User: The target is the DNA repair protein RadC from Eubacteriales, possibly just one domain of it, and the binder is a 64-residue minibinder.

Target sequence: MISLAPGEVEGVLMHILVKDLAVCERPYEKAERYGVSALSDAELLSLIMRTGTKEASVLDLANQVLNAHDTQKGLLGLQFLLPQELTKIPGIGKVKAIQLLALAEISKRMNLEQLQKKLEFHTPDTIGAYYREKCRFLSVEKTFLLLLTNAHTLIKEVELSSGTVNQTYLSPREIFIHALRYEAVHIVLVHNHPSGRVTPSEADIQSTLRIRDAGQLLGIQVSDHIIVAGDHYLSMLERGIL

Starting binder: MRRFRFPGAPLSSLSFEELERLLQEVLEEWYRDSRDDPDYAEFVRSVYELIFGEEAFERYLRRA

Structure prediction before any mutation:
Amino acid sequence: MISLAPGEVEGVLMHILVKDLAVCERPYEKAERYGVSALSDAELLSLIMRTGTKEASVLDLANQVLNAHDTQKGLLGLQFLLPQELTKIPGIGKVKAIQLLALAEISKRMNLEQLQKKLEFHTPDTIGAYYREKCRFLSVEKTFLLLLTNAHTLIKEVELSSGTVNQTYLSPREIFIHALRYEAVHIVLVHNHPSGRVTPSEADIQSTLRIRDAGQLLGIQVSDHIIVAGDHYLSMLERGIL
Amino acid sequence: MRRFRFPGAPLSSLSFEELERLLQEVLEEWYRDSRDDPDYAEFVRSVYELIFGEEAFERYLRRA
Repeated sequence: MISLAPGEVEGVLMHILVKDLAVCERPYEKAERYGVSALSDAELLSLIMRTGTKEASVLDLANQVLNAHDTQKGLLGLQFLLPQELTKIPGIGKVKAIQLLALAEISKRMNLEQLQKKLEFHTPDTIGAYYREKCRFLSVEKTFLLLLTNAHTLIKEVELSSGTVNQTYLSPREIFIHALRYEAVHIVLVHNHPSGRVTPSEADIQSTLRIRDAGQLLGIQVSDHIIVAGDHYLSMLERGIL
Repeated sequence: MRRFRFPGAPLSSLSFEELERLLQEVLEEWYRDSRDDPDYAEFVRSVYELIFGEEAFERYLRRA
């Protein structure tokens, strides 16, 4: 080793640092301590493939998989790879190739299920059907805020803080801060009436109209307010209240 | 109607308190900028009071 110029210090330090980290966090131990979200893409694939070869670590194989497709690099490449393209990698046989392709198929199916679920929340009837069942045995009033895209797909459902004395408590602060946080363009309010009656109170109507008007200033449209009770729902939009 | 604009960071990365403060500051700015349109200024005030309460608006006026 010669006297340390800046570039050569990096070389020696990288060797020392790698050696110090060699006992370090195998992907399994890292996931166990910090959760799977702490892992790199290569570390995640290493968990699936489990073992490398005599000539290549499992991380080396994972990185080769991430670069295997000519144009689609990274995890997305798994959606385009054929089994034959994977088995060209020394150390990846038919079993590992099938495991990697199965992972990609699972991810695709999860995405399709989420998309289908979002589409089902675009009408008062669909929302009413879901929340009737969700709220059927609740003994207290609960209010849900549906945060929607411009296309009326669900971004997030938020359960709002409920009042204890009044029938329904709509917190404009909670509604608008959540809507801004998730950049919602449309919102839908949903609450249940344990009484079994879907008829909105005058306070429910006035609170809803005030929130709608405030939303116009903030660029957030109140698309509906739905009350569920027993086997019924009421949509303020369908009733012309909104 | 004015569009609410935020910093370049994703809004989801901000805490509830940070977003609350940003919304307060934006509505206060809109109120100040609308003094030649009293109907709009009153609308902005009513939205501020709906979200943050009447006392919060009065505190803002004392600071201004």

Where does the binder sit?

Reply: Mainly on two helical stretches of the target, P172 to R181 and R210 to L218. They present hydrophobic side chains, including F176, I177, L180 and L217, bordered by the charged R173, R181 and R210. The binder covers them with two helices and its N-terminal loop. Every structure and binding outcome here comes from computation, with nothing measured.

User: Each trial builds on the incumbent, the best design so far. What does L23F do in the binder's first helix?

Reply: It is predicted to bind far more weakly. L23 rests against the target's I177 and L180. Phenylalanine keeps those contacts and reaches F176 and L218, but the binder's F16 loses touch with target R173. The ring may be too bulky to fit without disturbing its neighbors.

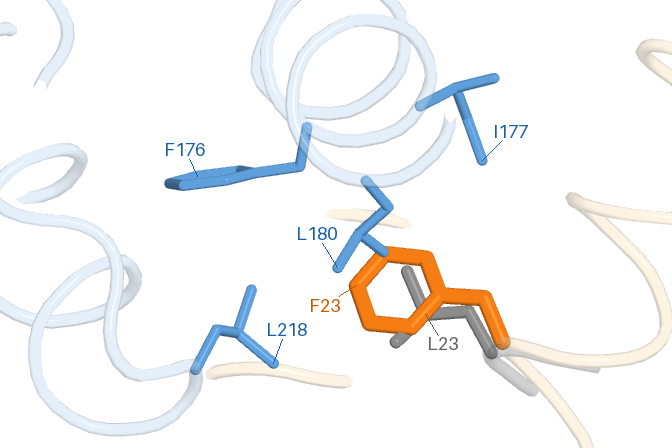
L23F beside target F176, I177, L180 and L218, with the old side chain gray, the new one orange and target residues blue. Dashes in these pictures mark polar contacts in a single prediction; the description keeps to bonds found in a majority of the models.

User: What about L19E/I51F?

Reply: The pair is predicted to be strongly deleterious. Binder L19 lies against target I177 and R181, and I51, in the second helix, against R173 and F176. The variant has no reliable pose. A charge beside I177 or crowding near F176 could be responsible, but the trial cannot separate them.

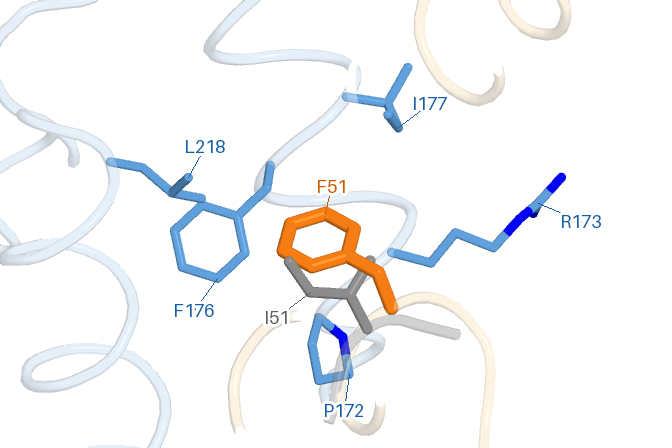
I51F overlaid on the incumbent's pose, near target P172, R173, F176, I177 and L218.

User: And E20D, in the first helix?

Reply: This mutation is expected to reduce affinity sharply. Binder E20 leans on target R173 and forms a salt bridge with it, whereas with aspartate the binder cannot be placed with confidence. The charge is unchanged, so the likely problem is reach, as aspartate is one methylene shorter. It also favors helices less.

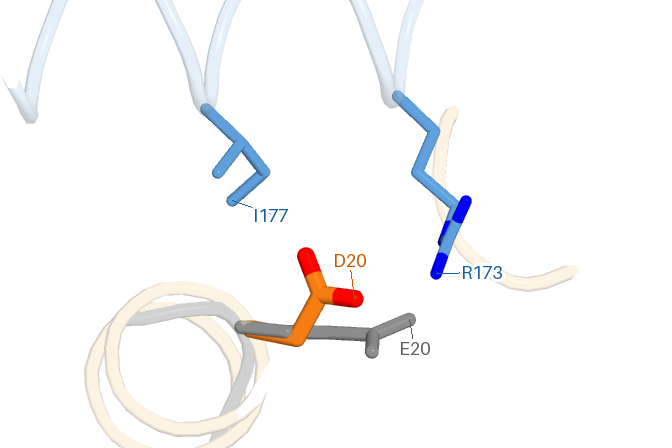
E20D overlaid on the incumbent's pose, with target R173 and I177.

User: How does L50R fare in the second helix?

Reply: It is predicted to destabilize the complex severely. Binder L50 touches target P172 and R210, and the arginine variant yields no trustworthy pose. Placing a positive charge beside R210 plausibly causes repulsion.

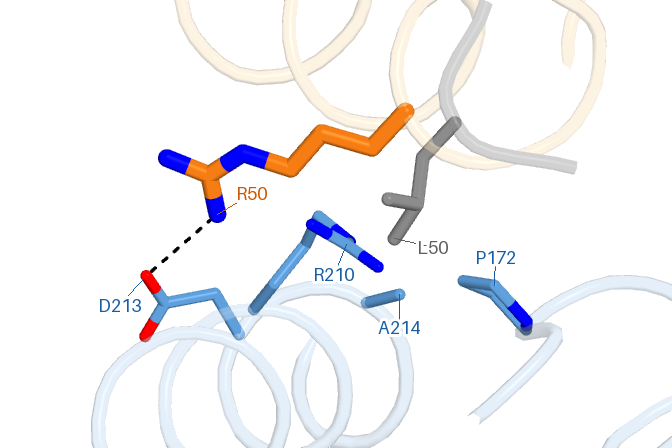
L50R with target P172, R210, D213 and A214.

User: And L50M at the same position?

Reply: That is predicted to be about neutral. Methionine keeps the contacts with target P172 and R210 and adds A214. A flexible, uncharged side chain seems acceptable here, though the added contact brings no evident gain. The starting design remains the incumbent.

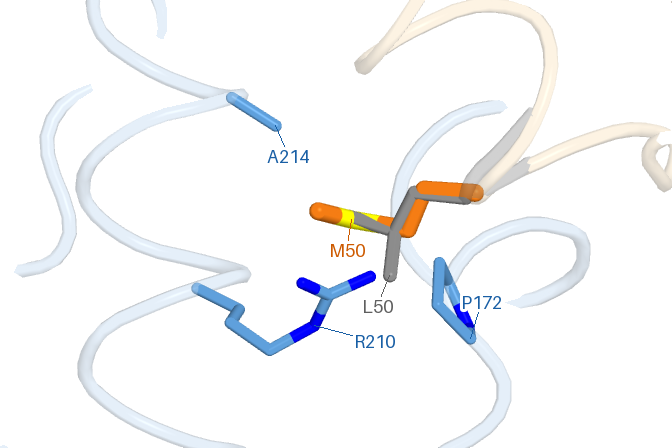
L50M with target P172, R210 and A214.

User: What happens with F16H/E20Y?

Reply: The variant is predicted to bind much more weakly. Binder F16, in the first helix, covers target R173, E174 and I177, next to the E20 salt bridge. Histidine offers a smaller, more polar ring, and tyrosine lacks the negative charge. No dependable pose emerges, and either change could be the cause.

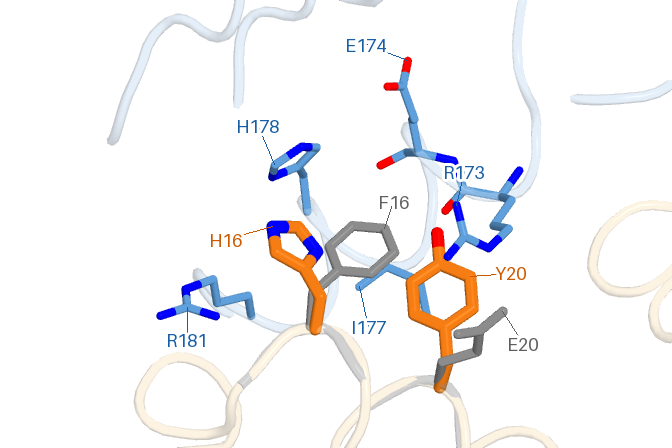
F16H/E20Y overlaid on the incumbent's pose, with target R173, E174, I177, H178 and R181.

User: What does L23A do?

Reply: A large reduction in affinity is expected. Alanine only grazes target I177 and L180, where leucine sits snugly, and the binder shifts position. Together with L23F, this suggests a space suited to leucine's size and shape, which alanine underfills and phenylalanine crowds.

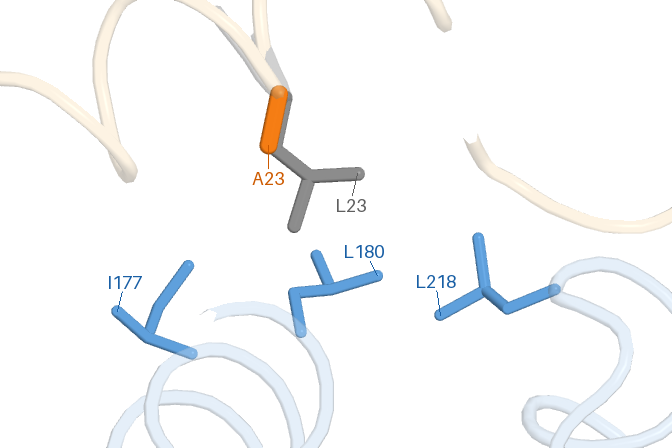
L23A with target I177, L180 and L218.

User: How about L27F, one helical turn along?

Reply: It is predicted to be deleterious. Binder L27 hardly reaches target L217 and L218. Phenylalanine settles against both, and binder W30 gains a contact with L218. These added contacts do not explain the loss.

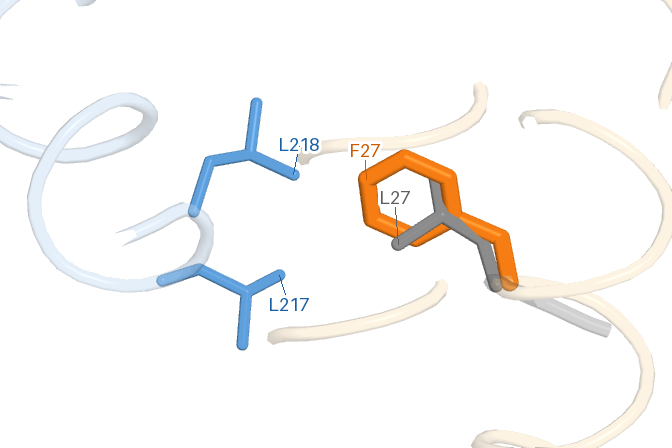
L27F with target L217 and L218.

User: What comes of P10N/L50T?

Reply: This pair is predicted to bind more tightly, and it becomes the incumbent. Binder position 10, in the loop, has no persistent target contact as either proline or asparagine. T50 keeps leucine's contact with target P172 but loses R210 in this model. A small polar residue may suit that edge of the site, or asparagine may relax the loop. The contacts don't account for the gain, and neither mutation can take the credit alone.

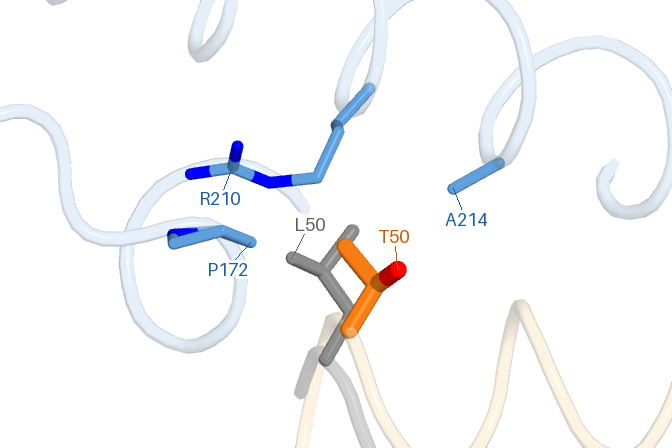
L50T with target P172, R210 and A214.

User: On that background, what about L19V/V44A?

Reply: The combination is predicted to destabilize the complex, so it is dropped. The incumbent's L19 touches target I177, L180 and R181, and valine here keeps only I177 and R181. In the second helix, A44 gives up valine's contact with target L217. Binder W30 and Y40 also lose L217, and F43 loses D213.

New contacts form from binder M1 to L217, V47 to L218 and T50 to A214, but apparently do not compensate. Looser packing around L217 is a possible cause, though this trial alone cannot assign it.

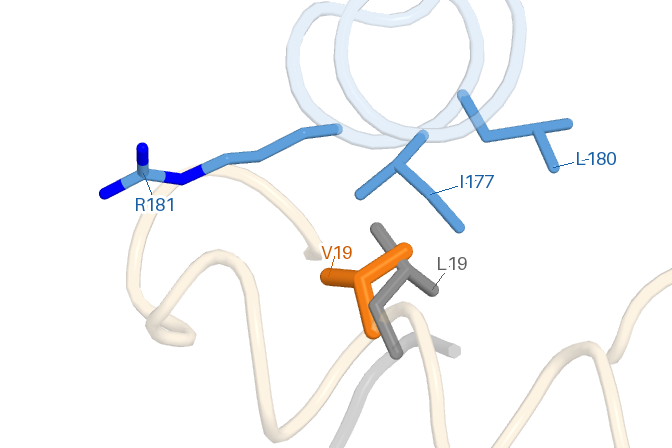
L19V with target I177, L180 and R181.

User: And L14Q/L23W?

Reply: These are predicted to be highly deleterious together, leaving no credible pose. Binder L14, in the loop, hydrogen-bonds to target R181 through its backbone, which glutamine could in principle also do. Tryptophan is even larger than the phenylalanine tried against target I177 and L180, so crowding at position 23 is a reasonable suspicion, though L14Q may contribute.

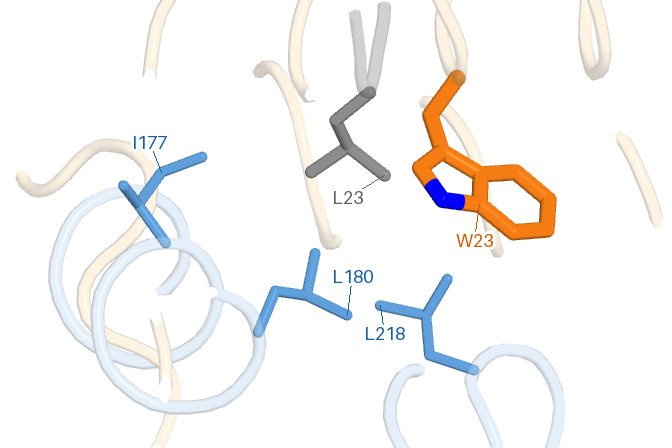
L23W overlaid on the incumbent's pose, with target I177, L180 and L218.

User: What does L19V do by itself?

Reply: It is expected to enhance affinity, and it joins P10N/L50T in the incumbent. Valine retains leucine's contacts with target I177, L180 and R181, while binder F43 loses D213. The shorter side chain may let the helix sit more comfortably, although the contacts show no clear reason.

This also points to V44A as the harmful part of L19V/V44A, presumably because alanine is too small to support the packing around target L217.

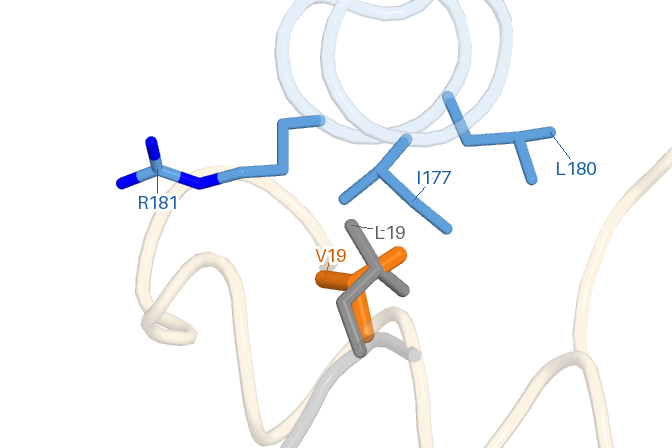
L19V with target I177, L180 and R181.

User: What about L11P/S12G in the loop?

Reply: The pair is predicted to leave binding essentially unchanged, so the incumbent stays. Binder L11 touches target L180, while proline meets R181 and E183 instead. S12 only brushes R181 and E183 in the incumbent, and glycine forms a backbone-to-backbone hydrogen bond with R181. The loop seems able to trade one set of contacts for another.

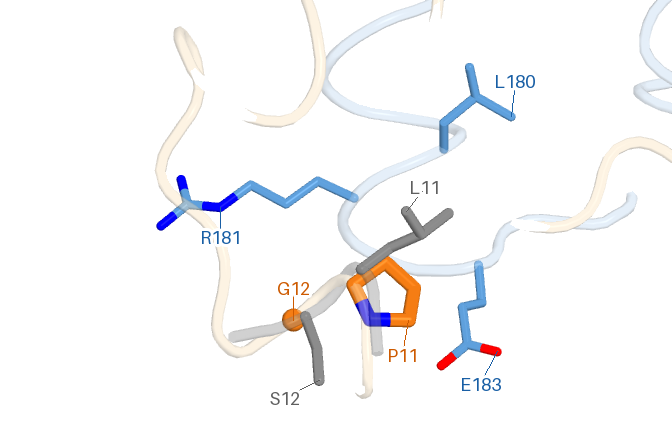
L11P/S12G with target L180, R181 and E183.

User: How does L14W/E20K fare?

Reply: Much weaker binding is predicted, with no well-defined pose. Binder E20 rests on target R173 and I177 and forms the salt bridge to R173, so lysine would replace attraction with repulsion. Tryptophan might also disturb the loop where L14's backbone bonds to target R181. The charge reversal fits the E20D result, but it is not isolated here.

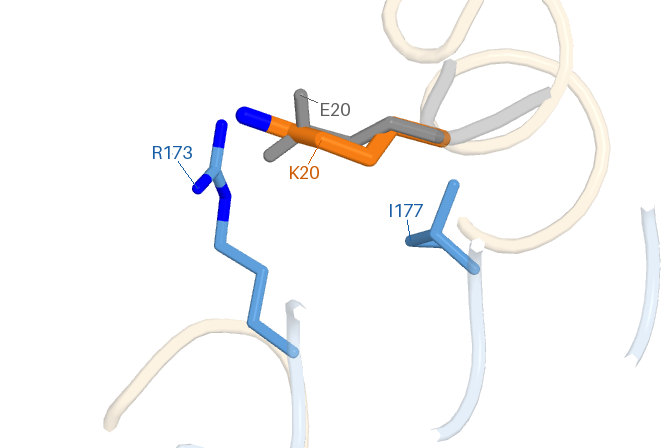
E20K overlaid on the incumbent's pose, with target R173 and I177.

User: And L11P/E20D?

Reply: This is predicted to destabilize the complex greatly. The incumbent has L11 on target L180 and E20 paired with R173, but the variant cannot be positioned reliably. L11P is tolerated alongside S12G, whereas E20D alone is predicted to be very harmful in the starting design, so the shortened acid is the likelier cause.

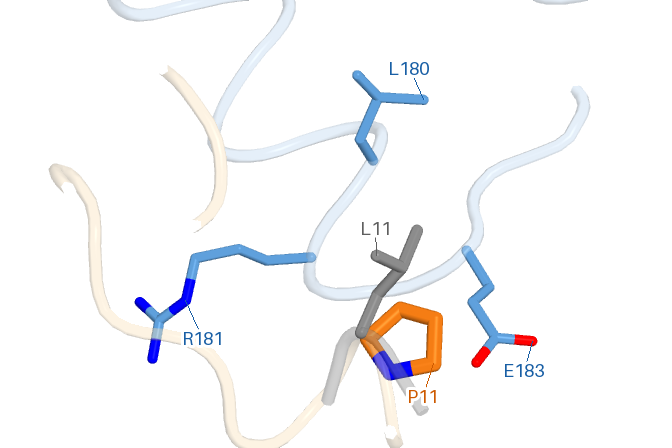
L11P overlaid on the incumbent's pose, with target L180, R181 and E183.

User: Which design is best overall?

Reply: The one carrying P10N/L19V/L50T. It is predicted to bind more tightly than the start, and its interface is modelled with confidence.

Final binder: MRRFRFPGANLSSLSFEEVERLLQEVLEEWYRDSRDDPDYAEFVRSVYETIFGEEAFERYLRRA

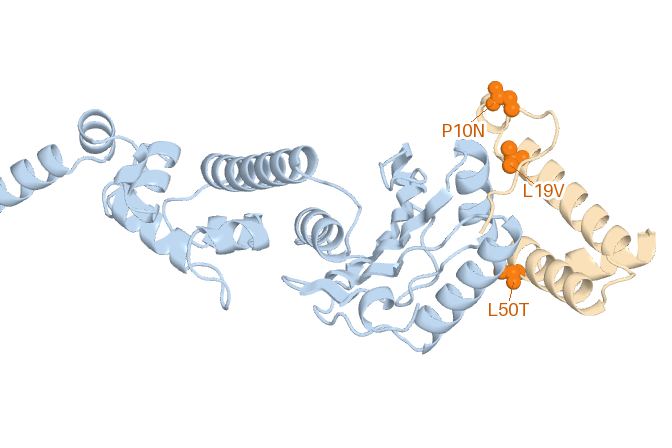
The final complex, with the target pale blue, the binder pale orange and the side chains that differ from the start as orange spheres.

User: So what does this target want from a binder?

Reply: The predictions favor closely fitted hydrophobic side chains with a well-placed acid beside them. Against target I177 and L180, they favor leucine at binder position 23 and valine at 19. Position 20 appears to need glutamate, with the charge and reach to pair with target R173. Binder F16 and I51 also flank R173, though each is changed only alongside another mutation.

Target L217 is surrounded by binder W30, Y40, F43, V44 and V47, and keeping valine at 44 is favored. The binder's loop adds backbone hydrogen bonds from R2 to target G219, F4 to L218 and L14 to R181. Near target P172 and R210, position 50 accepts uncharged residues: leucine, methionine or, in the best design, threonine together with N10.

The predictions argue against aromatic rings at binder positions 23 and 27, alanine at 23 or 44, arginine at 50, and shortening or removing the acid at 20. On this surface, a side chain that touches more of the target is not necessarily a better fit.